# Designing a nanobody against Hippea glutaredoxin

The target is glutaredoxin from Hippea.

Target sequence: MKSIKELPETKGKYVLMFVSNHCPYCRQMEKLMKQIEKDYLDKGIEFYVLNISSNPEIATKYNIMSTPLTYFMNGKEVVGKEMGAVSKRAVELELEELLKAGEFIKKIKKLFGFGKG

Starting nanobody, numbered sequentially rather than by an antibody scheme: QVQLVESGGGLVQAGGSLRLSCGASGTFSKIMANGWYRQASGKQRELVASITSDGITKYADSVKGRFTISRDNAKNTVYLQMNSLKPEDTAVYYCKADIQSPSSLMFYWGQGTQVTVSS

Backbone model:
């Protein structure tokens, strides 16, 4: 996972987990997410972690009320959200939904003459 | 559920002192950390001081040596002693508690108390 200090400015698919110091469930989820990341390595999903104890202004700016807090993002679209420590299966289901985001529109454009412009 | 109530704010002359208190009430497990934040008019809320359950403190550079955070675990109360107050310390002061839950660390905020430091 890549540690960041501000929300990503990307149009792609990513996972963003907010964590804090003195948070055992955050450490548990960080270990889980590192394992899961390996299974999704070539799926075009970036994995980010943001520690709000080191960046307290971020918690206030985005009204982060608990940790761990995990968002599944497609550009600016929130595809999924998990509060607290959750199972590997819960994360994998969210990632499968994230992989589907925008795919219907891509298929329609390809099928009905996307190459026209 | 958890309620945080600040007290001790008010109007004070520059160079003076105030002591803020924040009491936690309701049904809750363990407070893992407490913090004081402030928000001046037209500015973003900023961390002033924090203290963990095992006593580790942190301070904003602007208040180091002047402000002291402390806790009374028996009363579930956190304090901010503010000495050598400056007009720049004028803000609404909010207390925060980080409380353990079964799967996460939950953040609770008080309503805020106004501190006004006149020159």
């Amino acid at each position: 996972m890549k540690s960041i200090k501000e929300l990503p400015e990307t149009k792609g698919k990513y996972v963003l987990m907010f964590v804090s110091n003195h948070c055992p469930y955050c450490r548990q989820m960080e270990k889980l997410m590192k394992q899961i990341e390996k299974d999704y390595l070539d799926k075009g999903i970036e994995f980010y972690v943001l520690n709000i104890s080191s960046n307290p202004e971020i918690a206030t700016k985005y009204n982060i009320m608990s940790t761990p807090l995990t968002y599944f993002m497609n550009g600016k679209e929130v595809v999924g959200k998990e509060m607290g420590a959750v199972s590997k299966r819960a994360v994998e289901l969210e990632l499968e939904e994230l992989l589907k985001a925008g795919e219907f529109i891509k298929k329609i454009k390809k099928l009905f003459g996307f190459g026209k412009g | 559920q958890v309620q945080l109530v600040e007290s001790g704010g008010g109007l004070v002359q520059a160079g003076g002192s105030l002591r803020l208190s924040c009491g936690a009430s309701g049904t809750f497990s363990k407070i893992m950390a407490n913090g004081w934040y402030r928000q001046a008019s037209g500015k973003q809320r900023e961390l002033v001081a924090s203290i963990t359950s095992d006593g580790i403190t942190k301070y904003a550079d602007s208040v180091k040596g002047r402000f002291t955070i402390s806790r009374d675990n028996a009363k579930n109360t956190v304090y901010l002693q503010m000495n050598s107050l400056k007009p720049e310390d004028t803000a609404v002061y909010y207390c925060k508690a980080d409380i353990q839950s079964p799967s996460s660390l939950m953040f609770y905020w008080g309503q805020g108390t106004q501190v006004t430091v006149s020159s």

All structures and effects here come from a model's predictions of the interface, not from measurements.

## The CDR3 loop

Problem: Binder L105 rests against target C23 and forms a backbone hydrogen bond with target T67. What does L105T do?

Solution: Predicted binding is about the same, so leucine stays. Threonine keeps both contacts, which may explain the tie, and binder A33 now touches target H22.

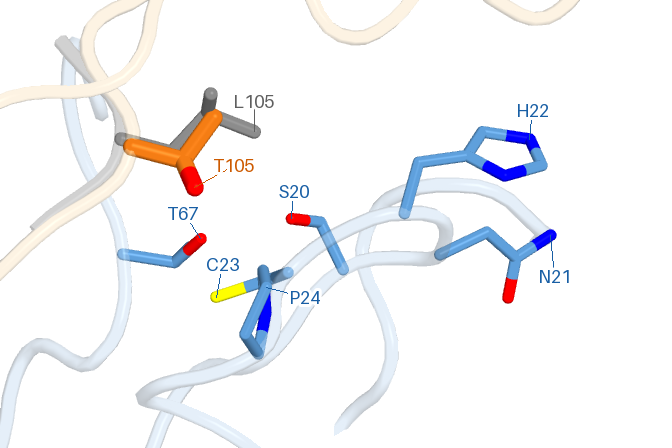
L105T near target C23 and T67, with the old side chain gray, the new one orange and target residues blue. Throughout, dashed lines are the polar contacts of just the one model drawn; a bond that most other predictions lack is treated as absent in the text.

Problem: Binder F107 lies against target I52, M65, S66 and T67, with a backbone bond to M65. How does F107M fare?

Solution: It is predicted to bind more weakly and is dropped. Methionine keeps the bond but loses target S66, so the flexible chain may fit this patch less snugly.

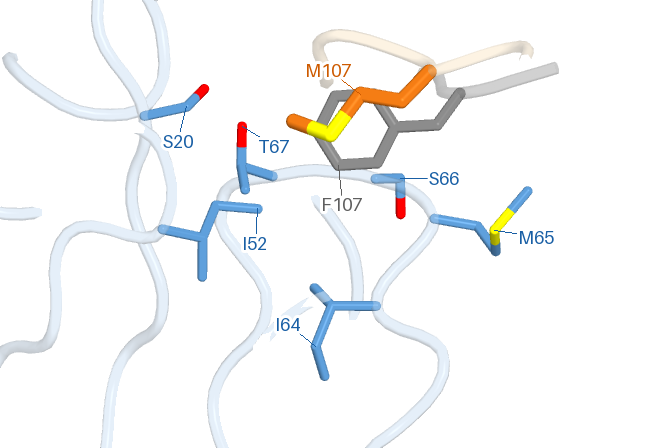
F107M beside target I52, M65, S66 and T67.

Problem: Binder S101 only grazes target Y25. What follows from S101G?

Solution: The variant is predicted to bind more tightly and becomes the working design. The G101 backbone hydrogen-bonds to target Y25, perhaps because glycine lets the loop settle more easily.

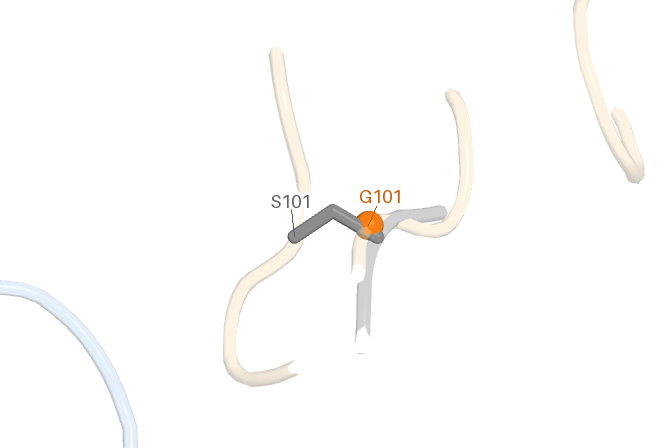
S101G, with no target residue close enough to be drawn.

## CDR1 and CDR3

Problem: Binder A33 has no lasting target contact, while F107 touches target I52 and I64 through T67. What does A33V+F107L do?

Solution: The pair is predicted to stabilize the complex, and both substitutions enter the working design. V33 meets target H22, while L107 touches just target M65 and S66, keeping the backbone bond.

Target Y25 gains a hydrogen bond from binder Q100 and packing from L105, but loses its bond to P102. Binder S103 settles against target A85, and W109 leaves target M65. The loop may be better seated, though neither substitution can be credited alone.

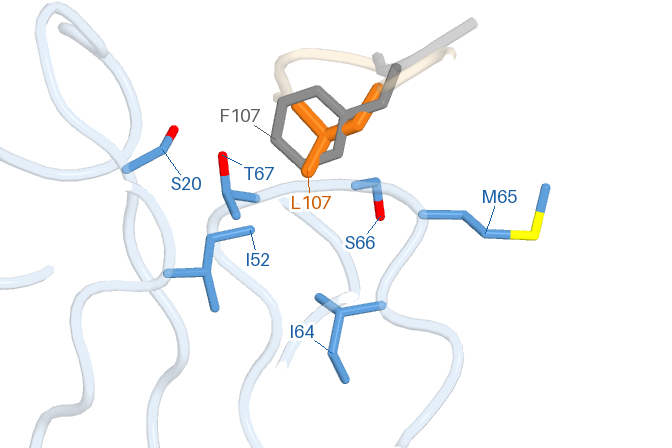
F107L beside target I52, M65, S66 and T67.

Problem: Binder D98 makes only glancing contact with target S20. Does D98N matter?

Solution: It is predicted to bind far more weakly, so aspartate stays. N98 has no stable contact, and the Q100, S103 and L105 contacts just gained disappear. The negative charge may help hold the loop in shape.

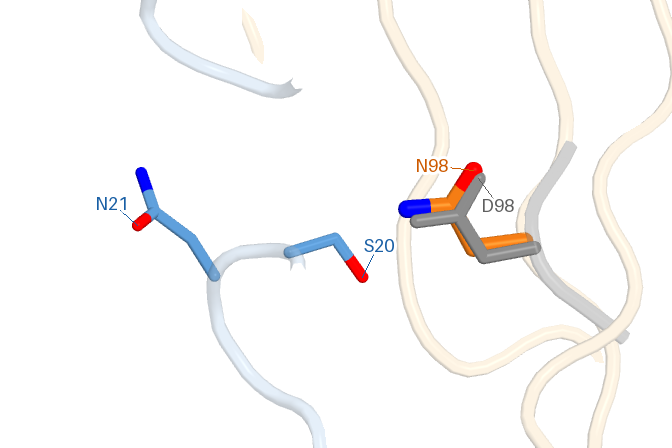
D98N near target S20 and N21.

Problem: Binder V33 sits against target H22. How does V33I compare?

Solution: This variant underperforms in silico and is set aside. Isoleucine still touches target H22, but binder L105 loses target Y25, suggesting that the extra bulk nudges CDR3.

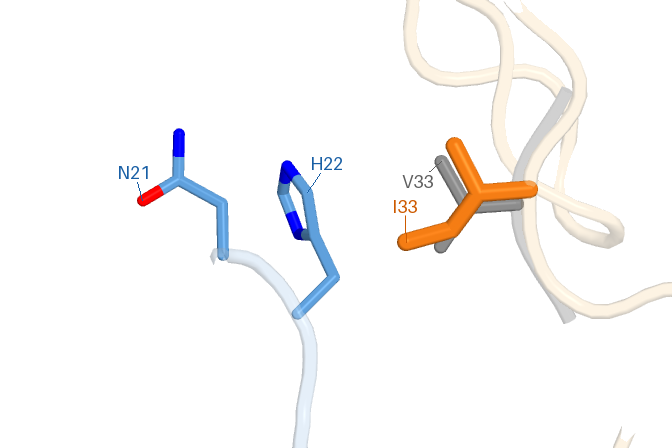
V33I near target N21 and H22.

## Around target C23 and Y25

Problem: Binder L105 now touches target C23 and Y25, besides bonding to target T67. What is the effect of L105S?

Solution: Serine is predicted to destabilize the complex greatly and is not kept. It retains target C23 and T67, but target Y25 loses this contact and its bonds to binder Q100 and G101, regaining one to P102. Leucine probably supports that network, which had not formed when threonine was tolerated.

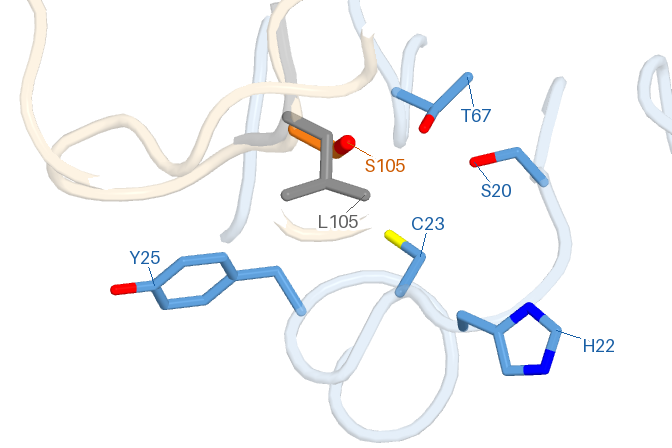
L105S near target C23, Y25 and T67.

Problem: With the same leucine against target C23 and Y25, what does L105V do?

Solution: The model predicts weaker binding, and leucine remains. Valine keeps the same partners, yet binder Q100 loses its bond to target Y25 and S103 its packing on target A85. A shorter, branched side chain may seat the loop differently.

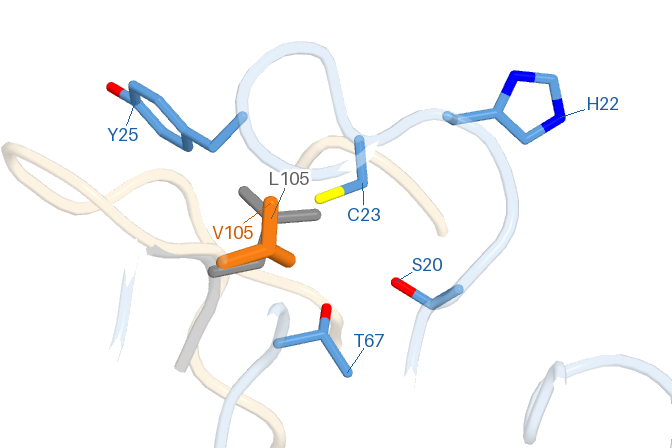
L105V near target C23, Y25 and T67.

Problem: Binder V33 contacts target H22, and the G101 backbone bonds to target Y25. How does V33T+G101L perform?

Solution: It underperforms in silico and is discarded. T33 only brushes target H22, while L101 keeps the backbone bond. New contacts with target I52, P56 and M65 apparently do not compensate, and either substitution could be responsible.

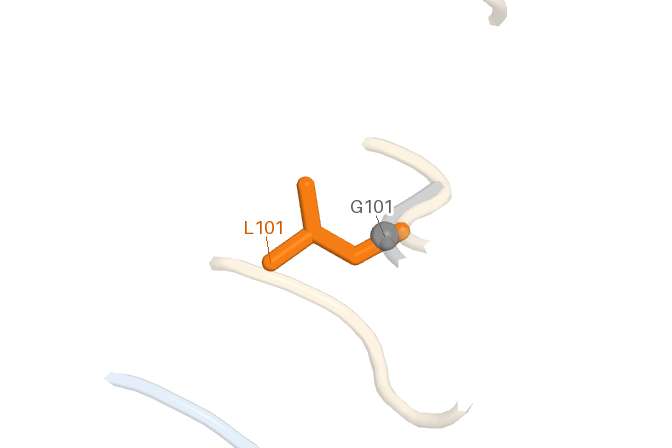
G101L, with no target residue near enough to be drawn.

## CDR3 and CDR2

Problem: Binder S104 skims target Y25, S66 through P68, and G84, while L107 touches target M65 and S66. What comes of S104M+L107F?

Solution: Predicted binding hardly changes, and the working design stands. M104 reaches target S66, M83 and G84, and F107 adds target I52 and T67. Binder Q100 and L105 lose target Y25, so gains and losses may cancel.

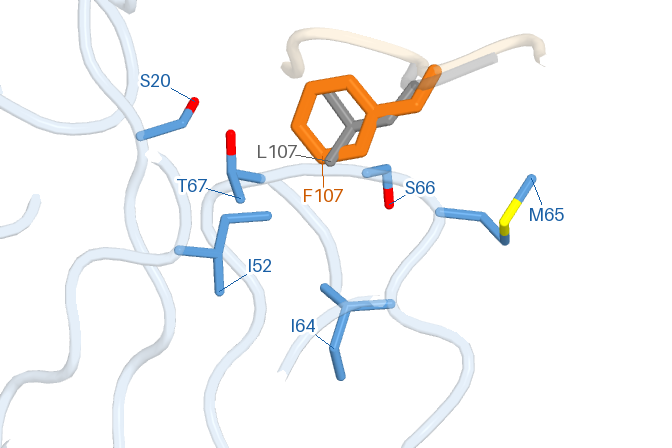
L107F beside target I52, M65, S66 and T67.

Problem: Binder P102 grazes target Y25, and L105 lies against target C23 and Y25. What happens with P102V+L105D?

Solution: The pair is predicted to bind much more weakly and is rejected. The model cannot place the binder reliably. Burying a charge at 105 is a plausible cause, but losing proline's rigidity may contribute.

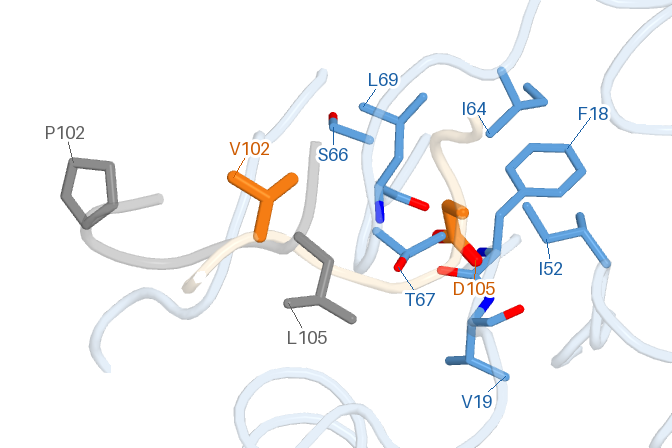
P102V+L105D laid onto the earlier design's pose, near target I64, S66 and T67.

Problem: Binder I56 has no regular target contact, and L107 meets target M65 and S66. How does I56T+L107F fare?

Solution: It is predicted to destabilize the complex, so neither substitution stays. T56 makes no steady contact either. F107 spreads over more of the target, but binder Q100 and L105 again lose target Y25. That recurrence suggests the ring shifts the loop, though an effect of I56T cannot be excluded.

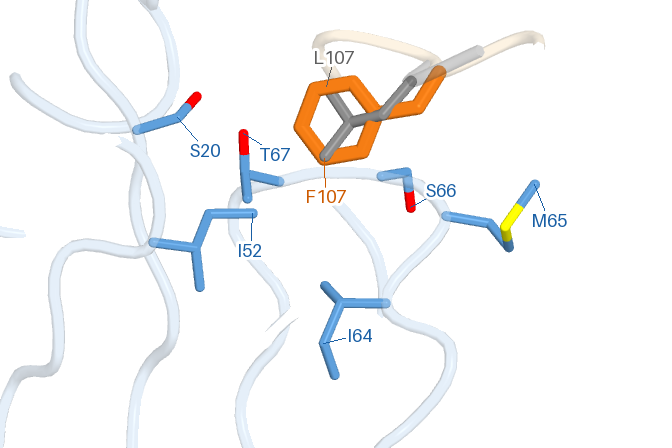
L107F near target I52, I64, M65 and T67.

Problem: Binder S103 touches target A85 and bonds to its backbone, while L105 touches target C23 and Y25. What does S103D+L105V do?

Solution: The variant underperforms in silico and is dropped. Both backbone bonds survive, but D103 loses its packing on target A85 and V105 loses target Y25. L105V alone was already unfavorable, so aspartate's share is unclear.

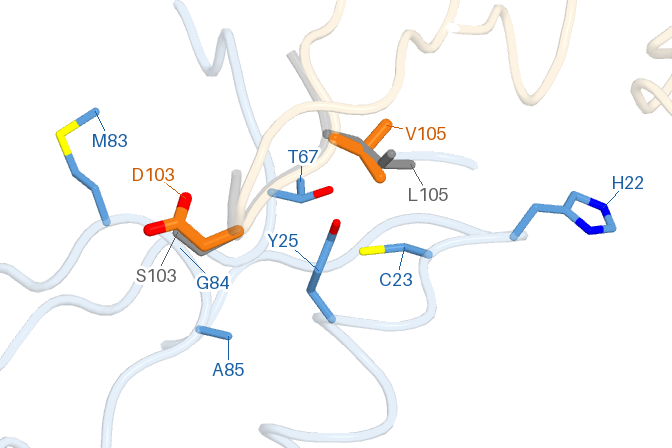
S103D+L105V near target C23, Y25 and A85.

Problem: Binder K58 lightly brushes target N21. What is the effect of K58E?

Solution: Glutamate is predicted to bind more tightly and joins the working design. E58 hydrogen-bonds to target H22, while binder V33 loses contact with that residue. A carboxylate is a good partner for a histidine N–H, which probably explains the gain.

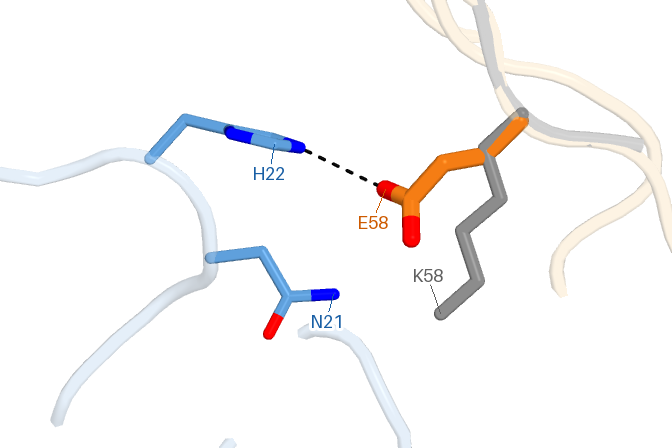
K58E near target N21 and H22.

## Around target M65 and G84

Problem: Binder S104 has only light contacts, including target S66 and G84. What does S104Y change?

Solution: The two designs perform alike in silico, so serine stays. Tyrosine lies against target M83 and G84, and binder L107 reaches target I52. Extra contact here seems to add little.

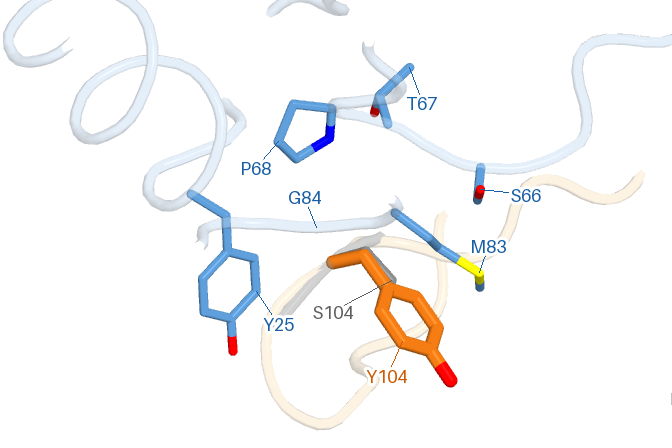
S104Y near target M83 and G84.

Problem: Binder D98 grazes target S20, and L107 touches target M65 and S66. How does D98P+L107W compare?

Solution: It is predicted to destabilize the complex severely and is discarded. No dependable binding arrangement emerges. Proline may distort the loop's base, tryptophan may be too large, or both.

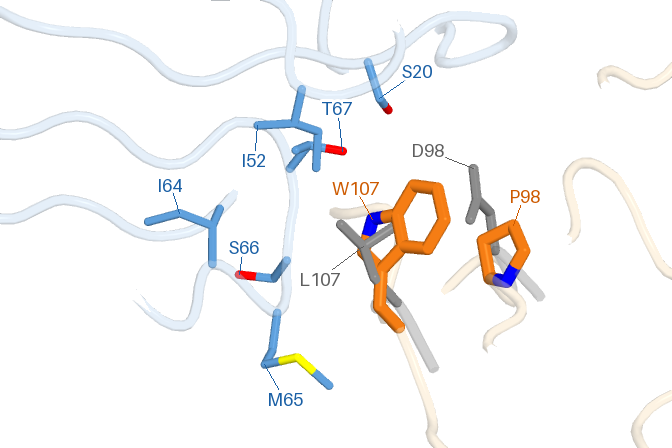
D98P+L107W near target S20, M65 and S66.

Problem: Binder S103 rests on target A85 and shares a backbone bond with it. What follows from S103L?

Solution: Predicted binding is essentially unchanged, and serine is retained. Leucine keeps the bond and leans on target G84 instead, suggesting that the backbone matters most here.

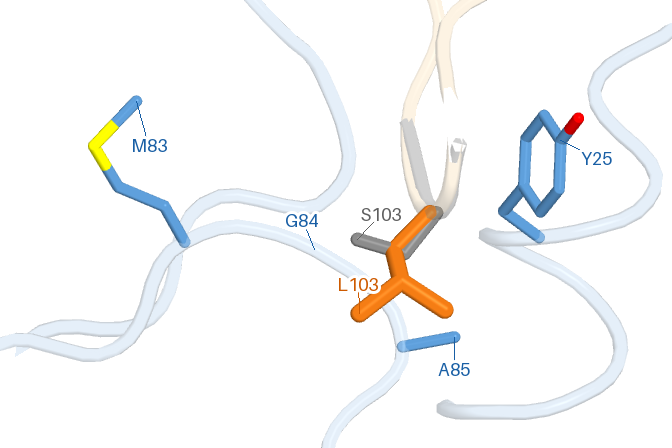
S103L near target G84 and A85.

Problem: Binder L107 bonds to the target M65 backbone and touches target M65 and S66. What does L107T do?

Solution: Threonine is predicted to bind far more weakly, so leucine stays. The model finds no convincing placement for the binder. A short, polar side chain probably covers this largely hydrophobic patch poorly.

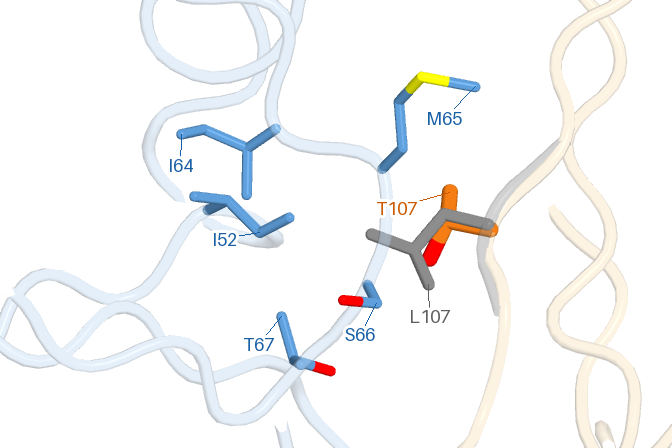
L107T laid onto the earlier design's pose, near target I52, M65 and S66.

## The whole interface

The best design carries A33V+K58E+S101G+F107L. It is predicted to bind far more tightly than the starting nanobody, with a confidently modelled interface.

Final sequence: QVQLVESGGGLVQAGGSLRLSCGASGTFSKIMVNGWYRQASGKQRELVASITSDGITEYADSVKGRFTISRDNAKNTVYLQMNSLKPEDTAVYYCKADIQGPSSLMLYWGQGTQVTVSS

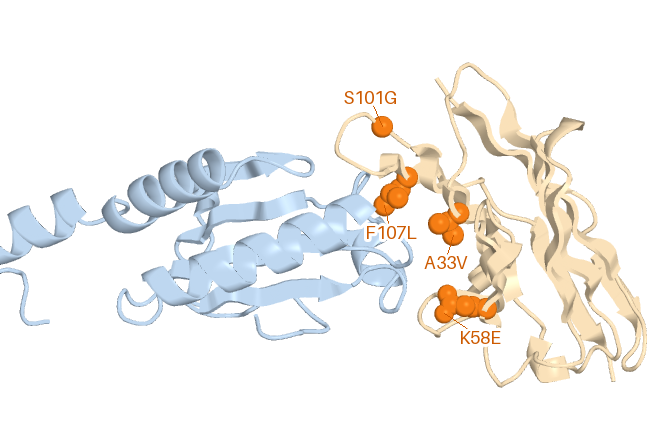
The final complex, with the target pale blue, the binder pale orange and side chains that differ from the start as orange spheres.

The predictions favor a CDR3 anchored by backbone bonds from binder 103, 105 and 107 to target A85, T67 and M65. Leucine suits both 105 and 107, binder M106 covers target S66, and Q100 and G101 bond to target Y25. Target H22 is served by binder T52 and glutamate at 58. Framework Y37 and R45 rest on target P56, and Q44 on target E57.

The models also prefer aspartate at binder 98 and valine over isoleucine at 33, while larger side chains at 103 and 104 bring no clear gain. They argue against removing the charge at 98, shortening 105 once it reaches target Y25, or placing a small polar residue at 107. Added contacts offer no predicted benefit when the network around target Y25 is lost in exchange.